User: How does a binder cover an exposed aromatic patch while also suiting the mixed charges around it? That is the problem posed by this site on an ArsR family transcriptional regulator from Halobacteriales.

Target: MCCCTEQTYRDWESQLDDLTPSAKFVYTVLEYEGPLTQKTLAEETRLSQRSVRSALSDLTEAGLVEERIYPADARQRLYALDTE

Starting 94-residue minibinder: SSEEEELLSLDLDEEQSEYAKELAREMREIRRRAKNPKAVADFIESIIAAAREIHEDAKEQGEEGKESFKKALRFRLRLARKYKRRVLKASKSS

The two are predicted to dock like this:
């Protein structure tokens, strides 16, 4: 019972180990801060826009993050953890 | 340990240095108390990812950059504290 409560989803499987540190960081930000736009991610993390874009691309390709429509500004997308 | 030392070795102003010291303390406590060293190492590495690059870019931007890097450290400190609370809760045994 107690071994089943480890932080296995935070330990990441080999799939997550292939991600850059910046992509892992963006994943963590989305986990704790909820859905965010690319703009807000860059503003909060102070990573470059390019680094955020690349991280989100990697996370989306890995199936870990999904894009959603951002109602306040249709030219932007919200990014959220992809939960089943 | 070496991530904390790298962070503190940056050429920081006094306000930035205070946030960096707090972040380093949080990272050391997380390492000490958590059960899973690999997950902790991955988190800590992710927390300071590109910090040197962000710092260098910030220095080129003068006073606006100094404030920007201070905010970057403060954000990372907030996230580290959330992570610490979660890790301590998960590793607690009654």
């Amino acid at each position: 019972m107690c071994c089943c409560t480890e932080q296995t989803y935070r330990d990441w499987e080999s799939q997550l180990d292939d991600l850059t540190p910046s992509a892992k960081f963006v994943y963590t930000v989305l986990e704790y801060e909820g859905p965010l736009t690319q703009k807000t991610l860059a503003e909060e993390t102070r990573l470059s826009q390019r680094s955020v874009r690349s991280a989100l691309s990697d996370l989306t390709e890995a199936g870990l993050v999904e894009e959603r429509i951002y109602p306040a500004d249709a030219r932007q997308r919200l990014y959220a953890l992809d939960t089943e | 340990s070496s991530e904390e030392e790298e962070l503190l070795s940056l050429d920081l102003d006094e306000e930035q240095s205070e946030y960096a010291k707090e972040l380093a303390r949080e990272m050391r406590e997380i390492r000490r108390r958590a059960k899973n060293p690999k997950a902790v190492a991955d988190f800590i590495e992710s927390i300071i990812a590109a910090a040197r690059e962000i710092h260098e870019d910030a220095k080129e931007q003068g006073e606006e950059g100094k404030e920007s890097f201070k905010k970057a450290l403060r954000f990372r400190l907030r996230l580290a504290r959330k992570y610490k609370r979660r890790v301590l809760k998960a590793s607690k045994s009654s």

Model: The binder lays its third and fourth helices across target F25, V29 and Y32, a patch bordered by acidic E31, E33 and E44 and basic K24 and R46. Every structure and outcome here is computed, and none has experimental confirmation.

User: Take the binder mutations K71→D, F75→I and A90→K. K71 sits near the like-charged target R46, F75 rests on target F25, V29, E44 and T45, and A90 makes no steady contact. Can you tell me whether affinity improves?

Model: No, predicted affinity drops sharply, and no reliable pose emerges. Losing the broad ring at 75 is a plausible cause, but the mutations cannot be separated.

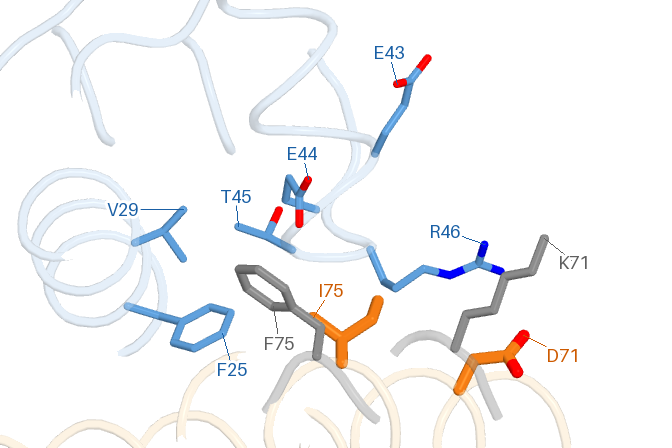
F75→I and K71→D are shown near target F25, V29 and R46, with old side chains gray, new ones orange and target residues blue. Each close-up shows one of several predicted models, with close polar atoms joined by dashes; some don't hold up in repeat predictions, and the text doesn't count them.

User: Does the variant with S46→T, R76→N and K82→Q improve binding? S46 touches target K24 and F25, R76 meets target F25 and hydrogen-bonds to the T45 backbone, and K82 touches target Y32 and pairs with E33.

Model: Yes, a predicted improvement, and it becomes the incumbent. The new residues keep the packing but give up that hydrogen bond and salt bridge, while binder E53 gains contact with target L47 and a hydrogen bond to S51. The helices may settle more favorably, though no single mutation can be credited.

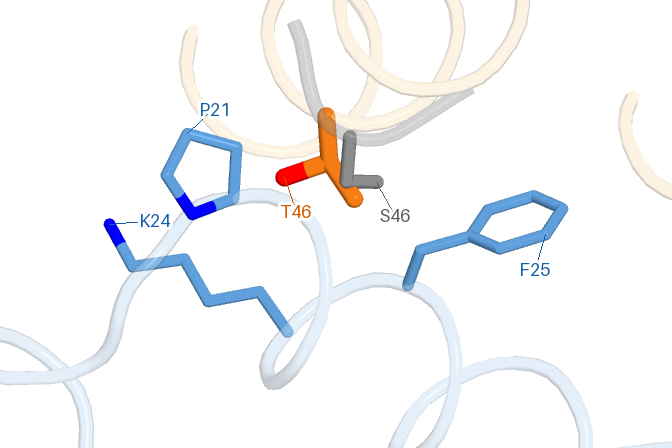
S46→T is shown with target P21, K24 and F25.

User: I54 lies against target R46 and L47, A72 touches that same arginine, and K66 has no steady partner. True or false: I54→V, K66→R and A72→G would cost some binding.

Model: False; predicted binding is retained, and the incumbent stays. V54 keeps both contacts, R66 remains free, and G72 only grazes target T45 and R46. This edge seems to tolerate smaller side chains.

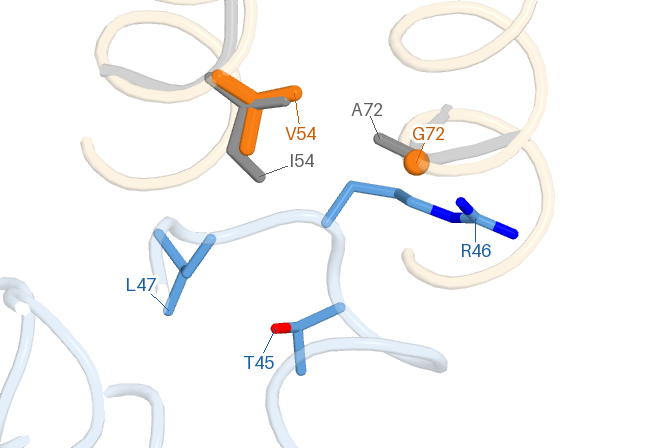
I54→V and A72→G appear beside target T45, R46 and L47.

User: What happens with L12→Y and A50→V? L12 is in a loop with no steady target contact, and A50 touches target F25.

Model: Predicted binding probably stays level, so neither is kept. V50 also reaches target L47, and binder D42 and T46 gain contacts, but binder R86 loses its hydrogen bond to target Y32. These changes may offset one another.

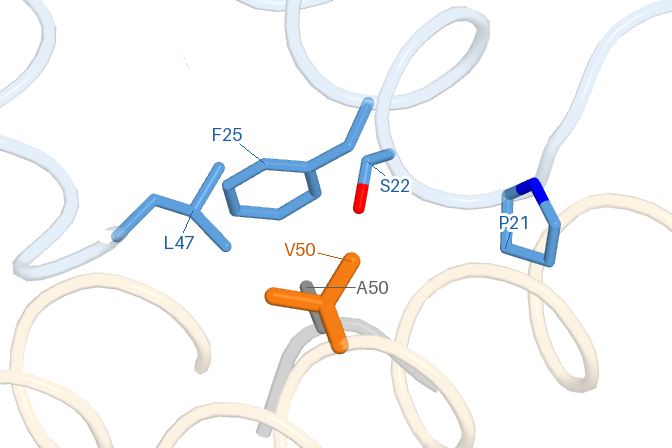
A50→V is shown among target P21, S22, F25 and L47.

User: Binder E53 hydrogen-bonds to target S22 and S51 and touches L47, while binder Q82 rests on target Y32. Do E53→Q and Q82→H improve affinity?

Model: No, computed affinity drops. H82 still meets target Y32, but Q53 loses both hydrogen bonds and only brushes target L47. The serine hydroxyls probably prefer a carboxylate, a stronger acceptor than an amide.

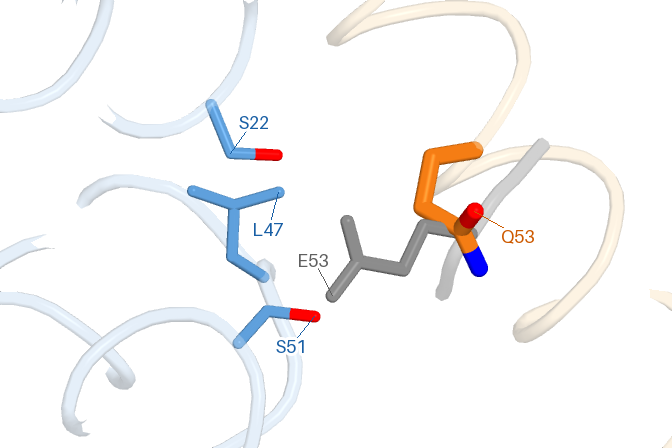
E53→Q is shown with target S22, L47 and S51.

User: Is the variant with F43→H and I47→Y an improvement? On the third helix, F43 touches target T28 and I47 touches target F25.

Model: No, a large predicted regression. Both new residues keep the same partners, so the contacts do not explain it. Polar rings may fit poorly where nonpolar side chains sit in the incumbent.

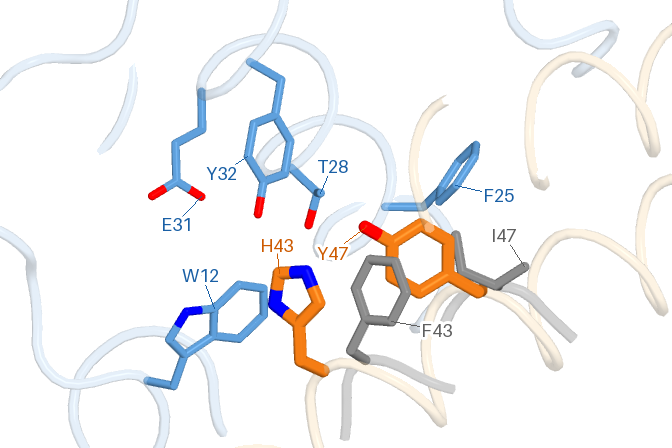
I47→Y and F43→H appear near target F25, T28 and Y32.

User: S68 skims target R46, and Q82 lies on target Y32. True or false: S68→D and Q82→F would cost some binding.

Model: True, much of the predicted binding is lost. D68 forms a salt bridge with target R46, and F82 touches target E31 and Y32. However, binder R78 trades its bridges to target E33 and E44 for a hydrogen bond to Y32, and binder R86 loses its own bond to that tyrosine. The new ring may disrupt this polar network.

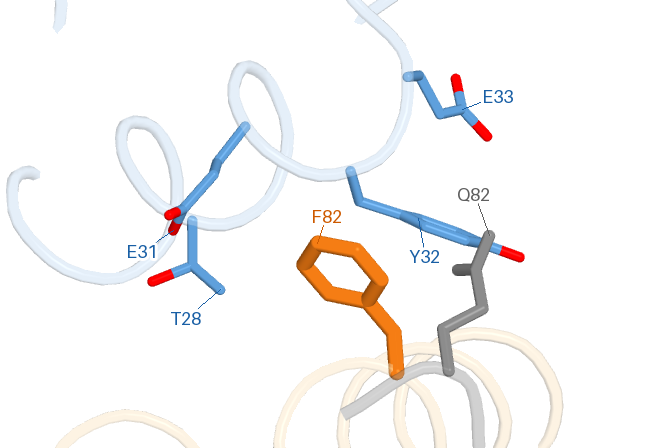
Q82→F is shown with target T28, E31, Y32 and E33.

User: What happens with F75→L, R78→T and R86→M? F75 spans target F25, V29, E44 and T45, R78 pairs with target E33 and E44, and R86 bonds to target E31 and Y32.

Model: Modelled binding probably deteriorates, and by a lot. L75 reaches only target T45, T78 has no steady partner, and M86 lies against target Y9 and Y32. Thinner packing and missing salt bridges could both contribute.

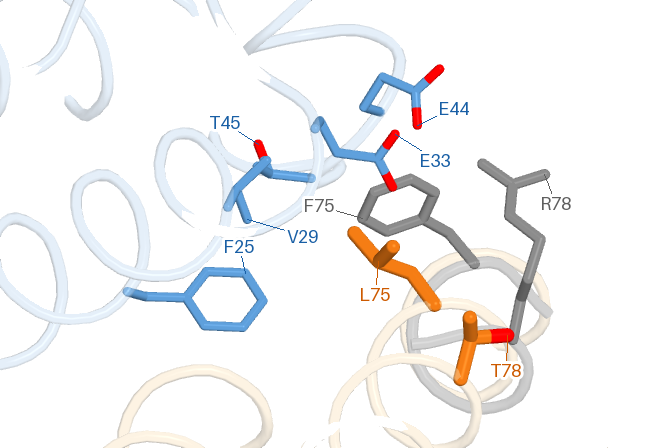
F75→L and R78→T appear with target F25, V29, E33, E44 and T45.

User: Can you tell me whether I54→Y, D57→T and F75→Y improve affinity? I54 touches target R46 and L47, D57 grazes target S48, and F75 covers the patch around target V29.

Model: No, predicted affinity drops steeply, with no dependable pose to inspect. Tyrosine might crowd position 54 or bury an unpaired hydroxyl at 75.

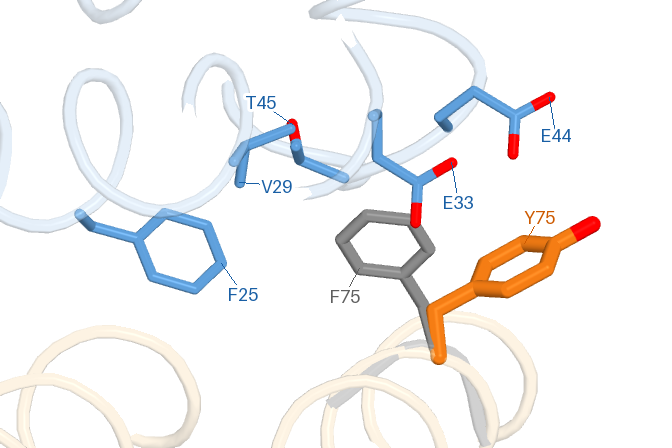
F75→Y is laid onto the incumbent's pose near target F25, V29, E33 and E44.

User: Does A49→S with E53→F represent an improvement? A49 touches target P21, and E53 bonds to target S22 and S51.

Model: No, a predicted regression. S49 keeps its contact and F53 touches target L47, but the serine bonds vanish, as does the bond from binder R86 to target Y32. Nonpolar contact at 53 seems a poor substitute for hydrogen bonding.

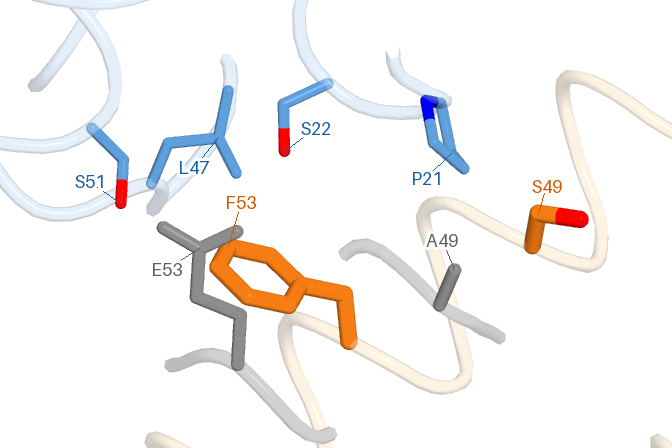
E53→F and A49→S are shown with target P21, S22, L47 and S51.

User: A50 touches target F25, E53 holds the two target serines, and R86 engages target E31 and Y32. True or false: A50→S, E53→K and R86→E would cost some binding.

Model: True, the predicted loss is large. S50 stays on target F25, K53 touches target L47 without bonding to the serines, and E86 scarcely reaches target Y9 and Y32. Lysine cannot accept hydrogen bonds, which may be part of the cause.

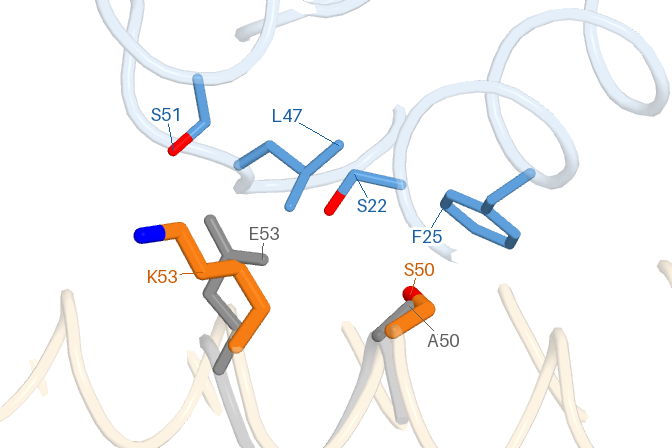
E53→K and A50→S appear beside target S22, F25, L47 and S51.

User: What happens with R33→L, I54→V and N76→H? R33, on the second helix, has no steady target contact, I54 meets target R46 and L47, and N76 touches target F25.

Model: Computed binding probably stays level, and the incumbent stands. L33 remains free, V54 keeps only target R46, and H76 still meets target F25. Binder R86 loses its hydrogen bond to target Y32, which suggests that bond is dispensable.

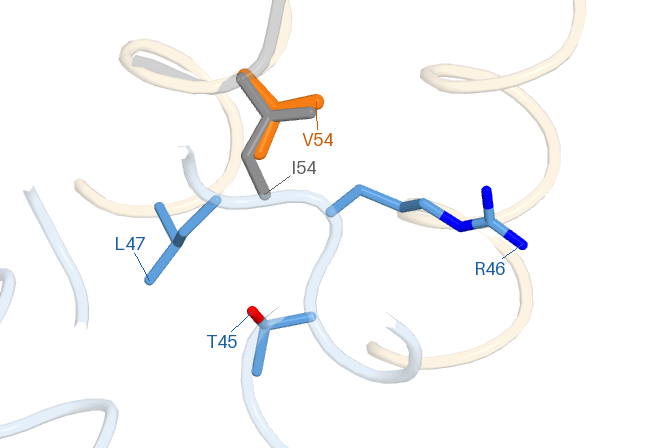
I54→V is shown with target T45, R46 and L47.

User: A50 rests on target F25, and Y83, on the fourth helix, rests on target Y32. Do A50→V and Y83→E improve affinity?

Model: Yes, predicted affinity improves, and this becomes the incumbent. V50 adds contact with target L47 as binder E53 gives it up, and E83 forms a salt bridge with target R10 and a hydrogen bond to Y32. Since A50→V brings no gain alongside L12→Y, the glutamate is the likelier source, though the two may cooperate.

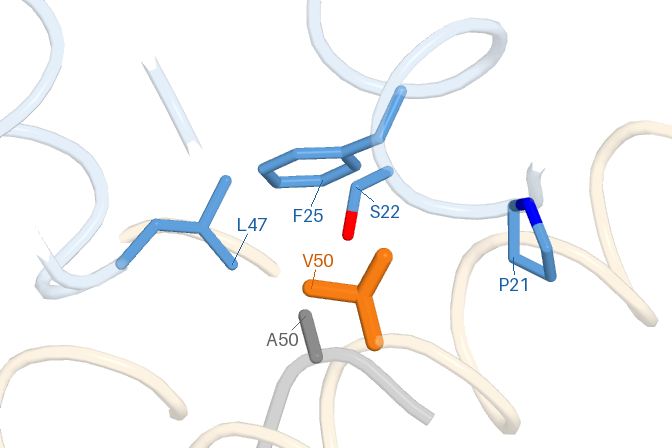
A50→V appears with target P21, S22, F25 and L47.

User: Is the variant with R86→E and A90→S an improvement? R86 bonds to target E31 and Y32 but now sits near the positive target R10, and A90 has no steady partner.

Model: No; predicted binding is neither better nor worse, so neither is kept. E86 retains only packing against target Y32, and S90 touches target Y9. Relief of the charge repulsion may balance the lost bonds.

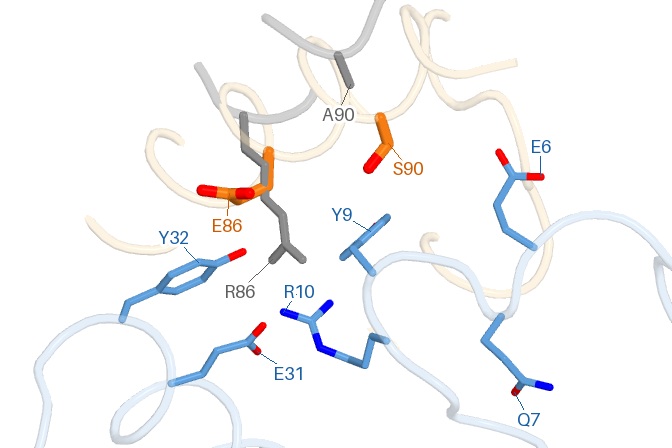
R86→E and A90→S are shown near target Y9, R10, E31 and Y32.

User: E53 bonds to target S22 and S51, L79 nestles among target F25, V29 and Y32, and E83 bonds to target R10 and Y32. True or false: E53→F, L79→F and E83→Q would cost some binding.

Model: True, predicted binding falls heavily, and no trustworthy pose remains. Removing two bonded carboxylates while enlarging a central side chain may be too much, but the blame cannot be divided.

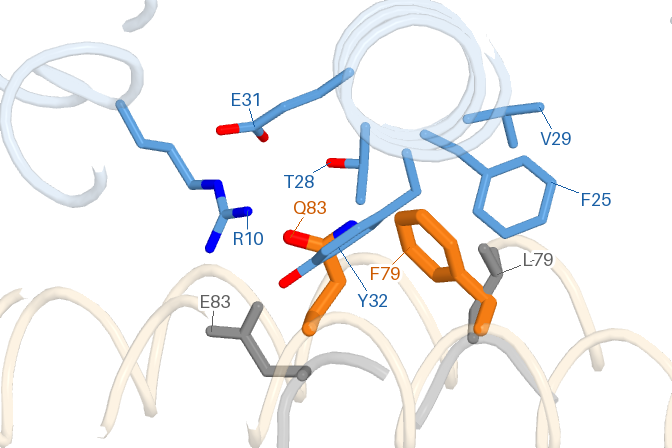
L79→F and E83→Q are laid onto the incumbent's pose near target R10, F25, V29 and Y32.

User: What happens with K38→L, F43→Q and K71→E? The old residues touch target E13, T28 and R46, respectively.

Model: Modelled binding probably deteriorates. L38 and Q43 lose their partners, and E71 touches target R46 without forming a salt bridge. Binder D42 gains a bridge to target K24, but binder I47 leaves target F25 and binder E83 loses target R10. These losses appear to outweigh any relief of repulsion.

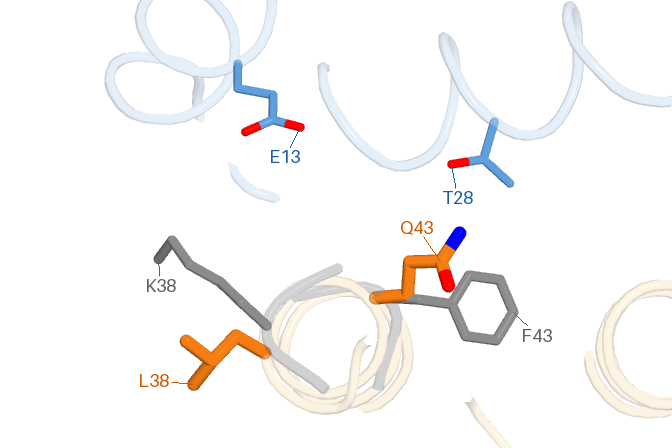
F43→Q and K38→L are shown with target E13 and T28.

User: Which design comes out best, and what does this target want from a binder?

Model: The best carries S46→T, A50→V, R76→N, K82→Q and Y83→E. It is predicted to bind far better than the start, with a confidently modelled interface.

Final sequence: SSEEEELLSLDLDEEQSEYAKELAREMREIRRRAKNPKAVADFIETIIAVAREIHEDAKEQGEEGKESFKKALRFNLRLARQEKRRVLKASKSS

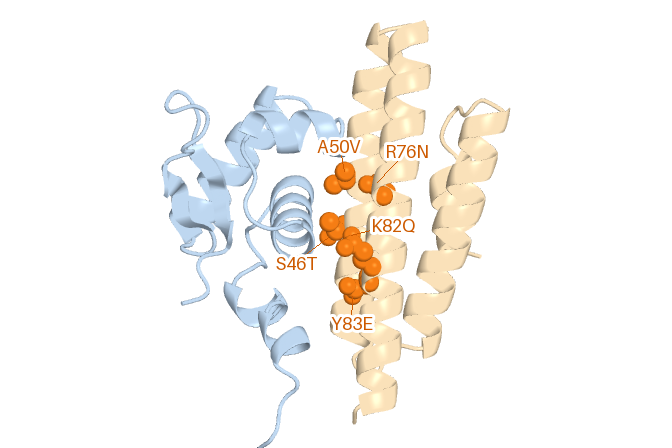
The whole complex shows the target in pale blue and the binder in pale orange, with side chains that differ from the start as orange spheres.

The predictions favor a nonpolar center, with binder F43, I47, V50, F75 and L79 covering target F25, T28, V29 and Y32, flanked by neutral polar binder residues T46, N76 and Q82. At the rim, they favor glutamate at 53 for target S22 and S51, glutamate at 83 for target R10 and Y32, and arginine at 78 for target E33 and E44. The binder appears to tolerate valine at 54, glycine at 72, histidine at 76 and, in the best design, glutamate at 86.

They disfavor replacing binder F75 or E53, putting polar groups at 43 and 47, and adding bulky rings at 54, 79 or 82, although each warning rests on combined mutations. A new salt bridge is unlikely to pay if existing ones are lost to make it.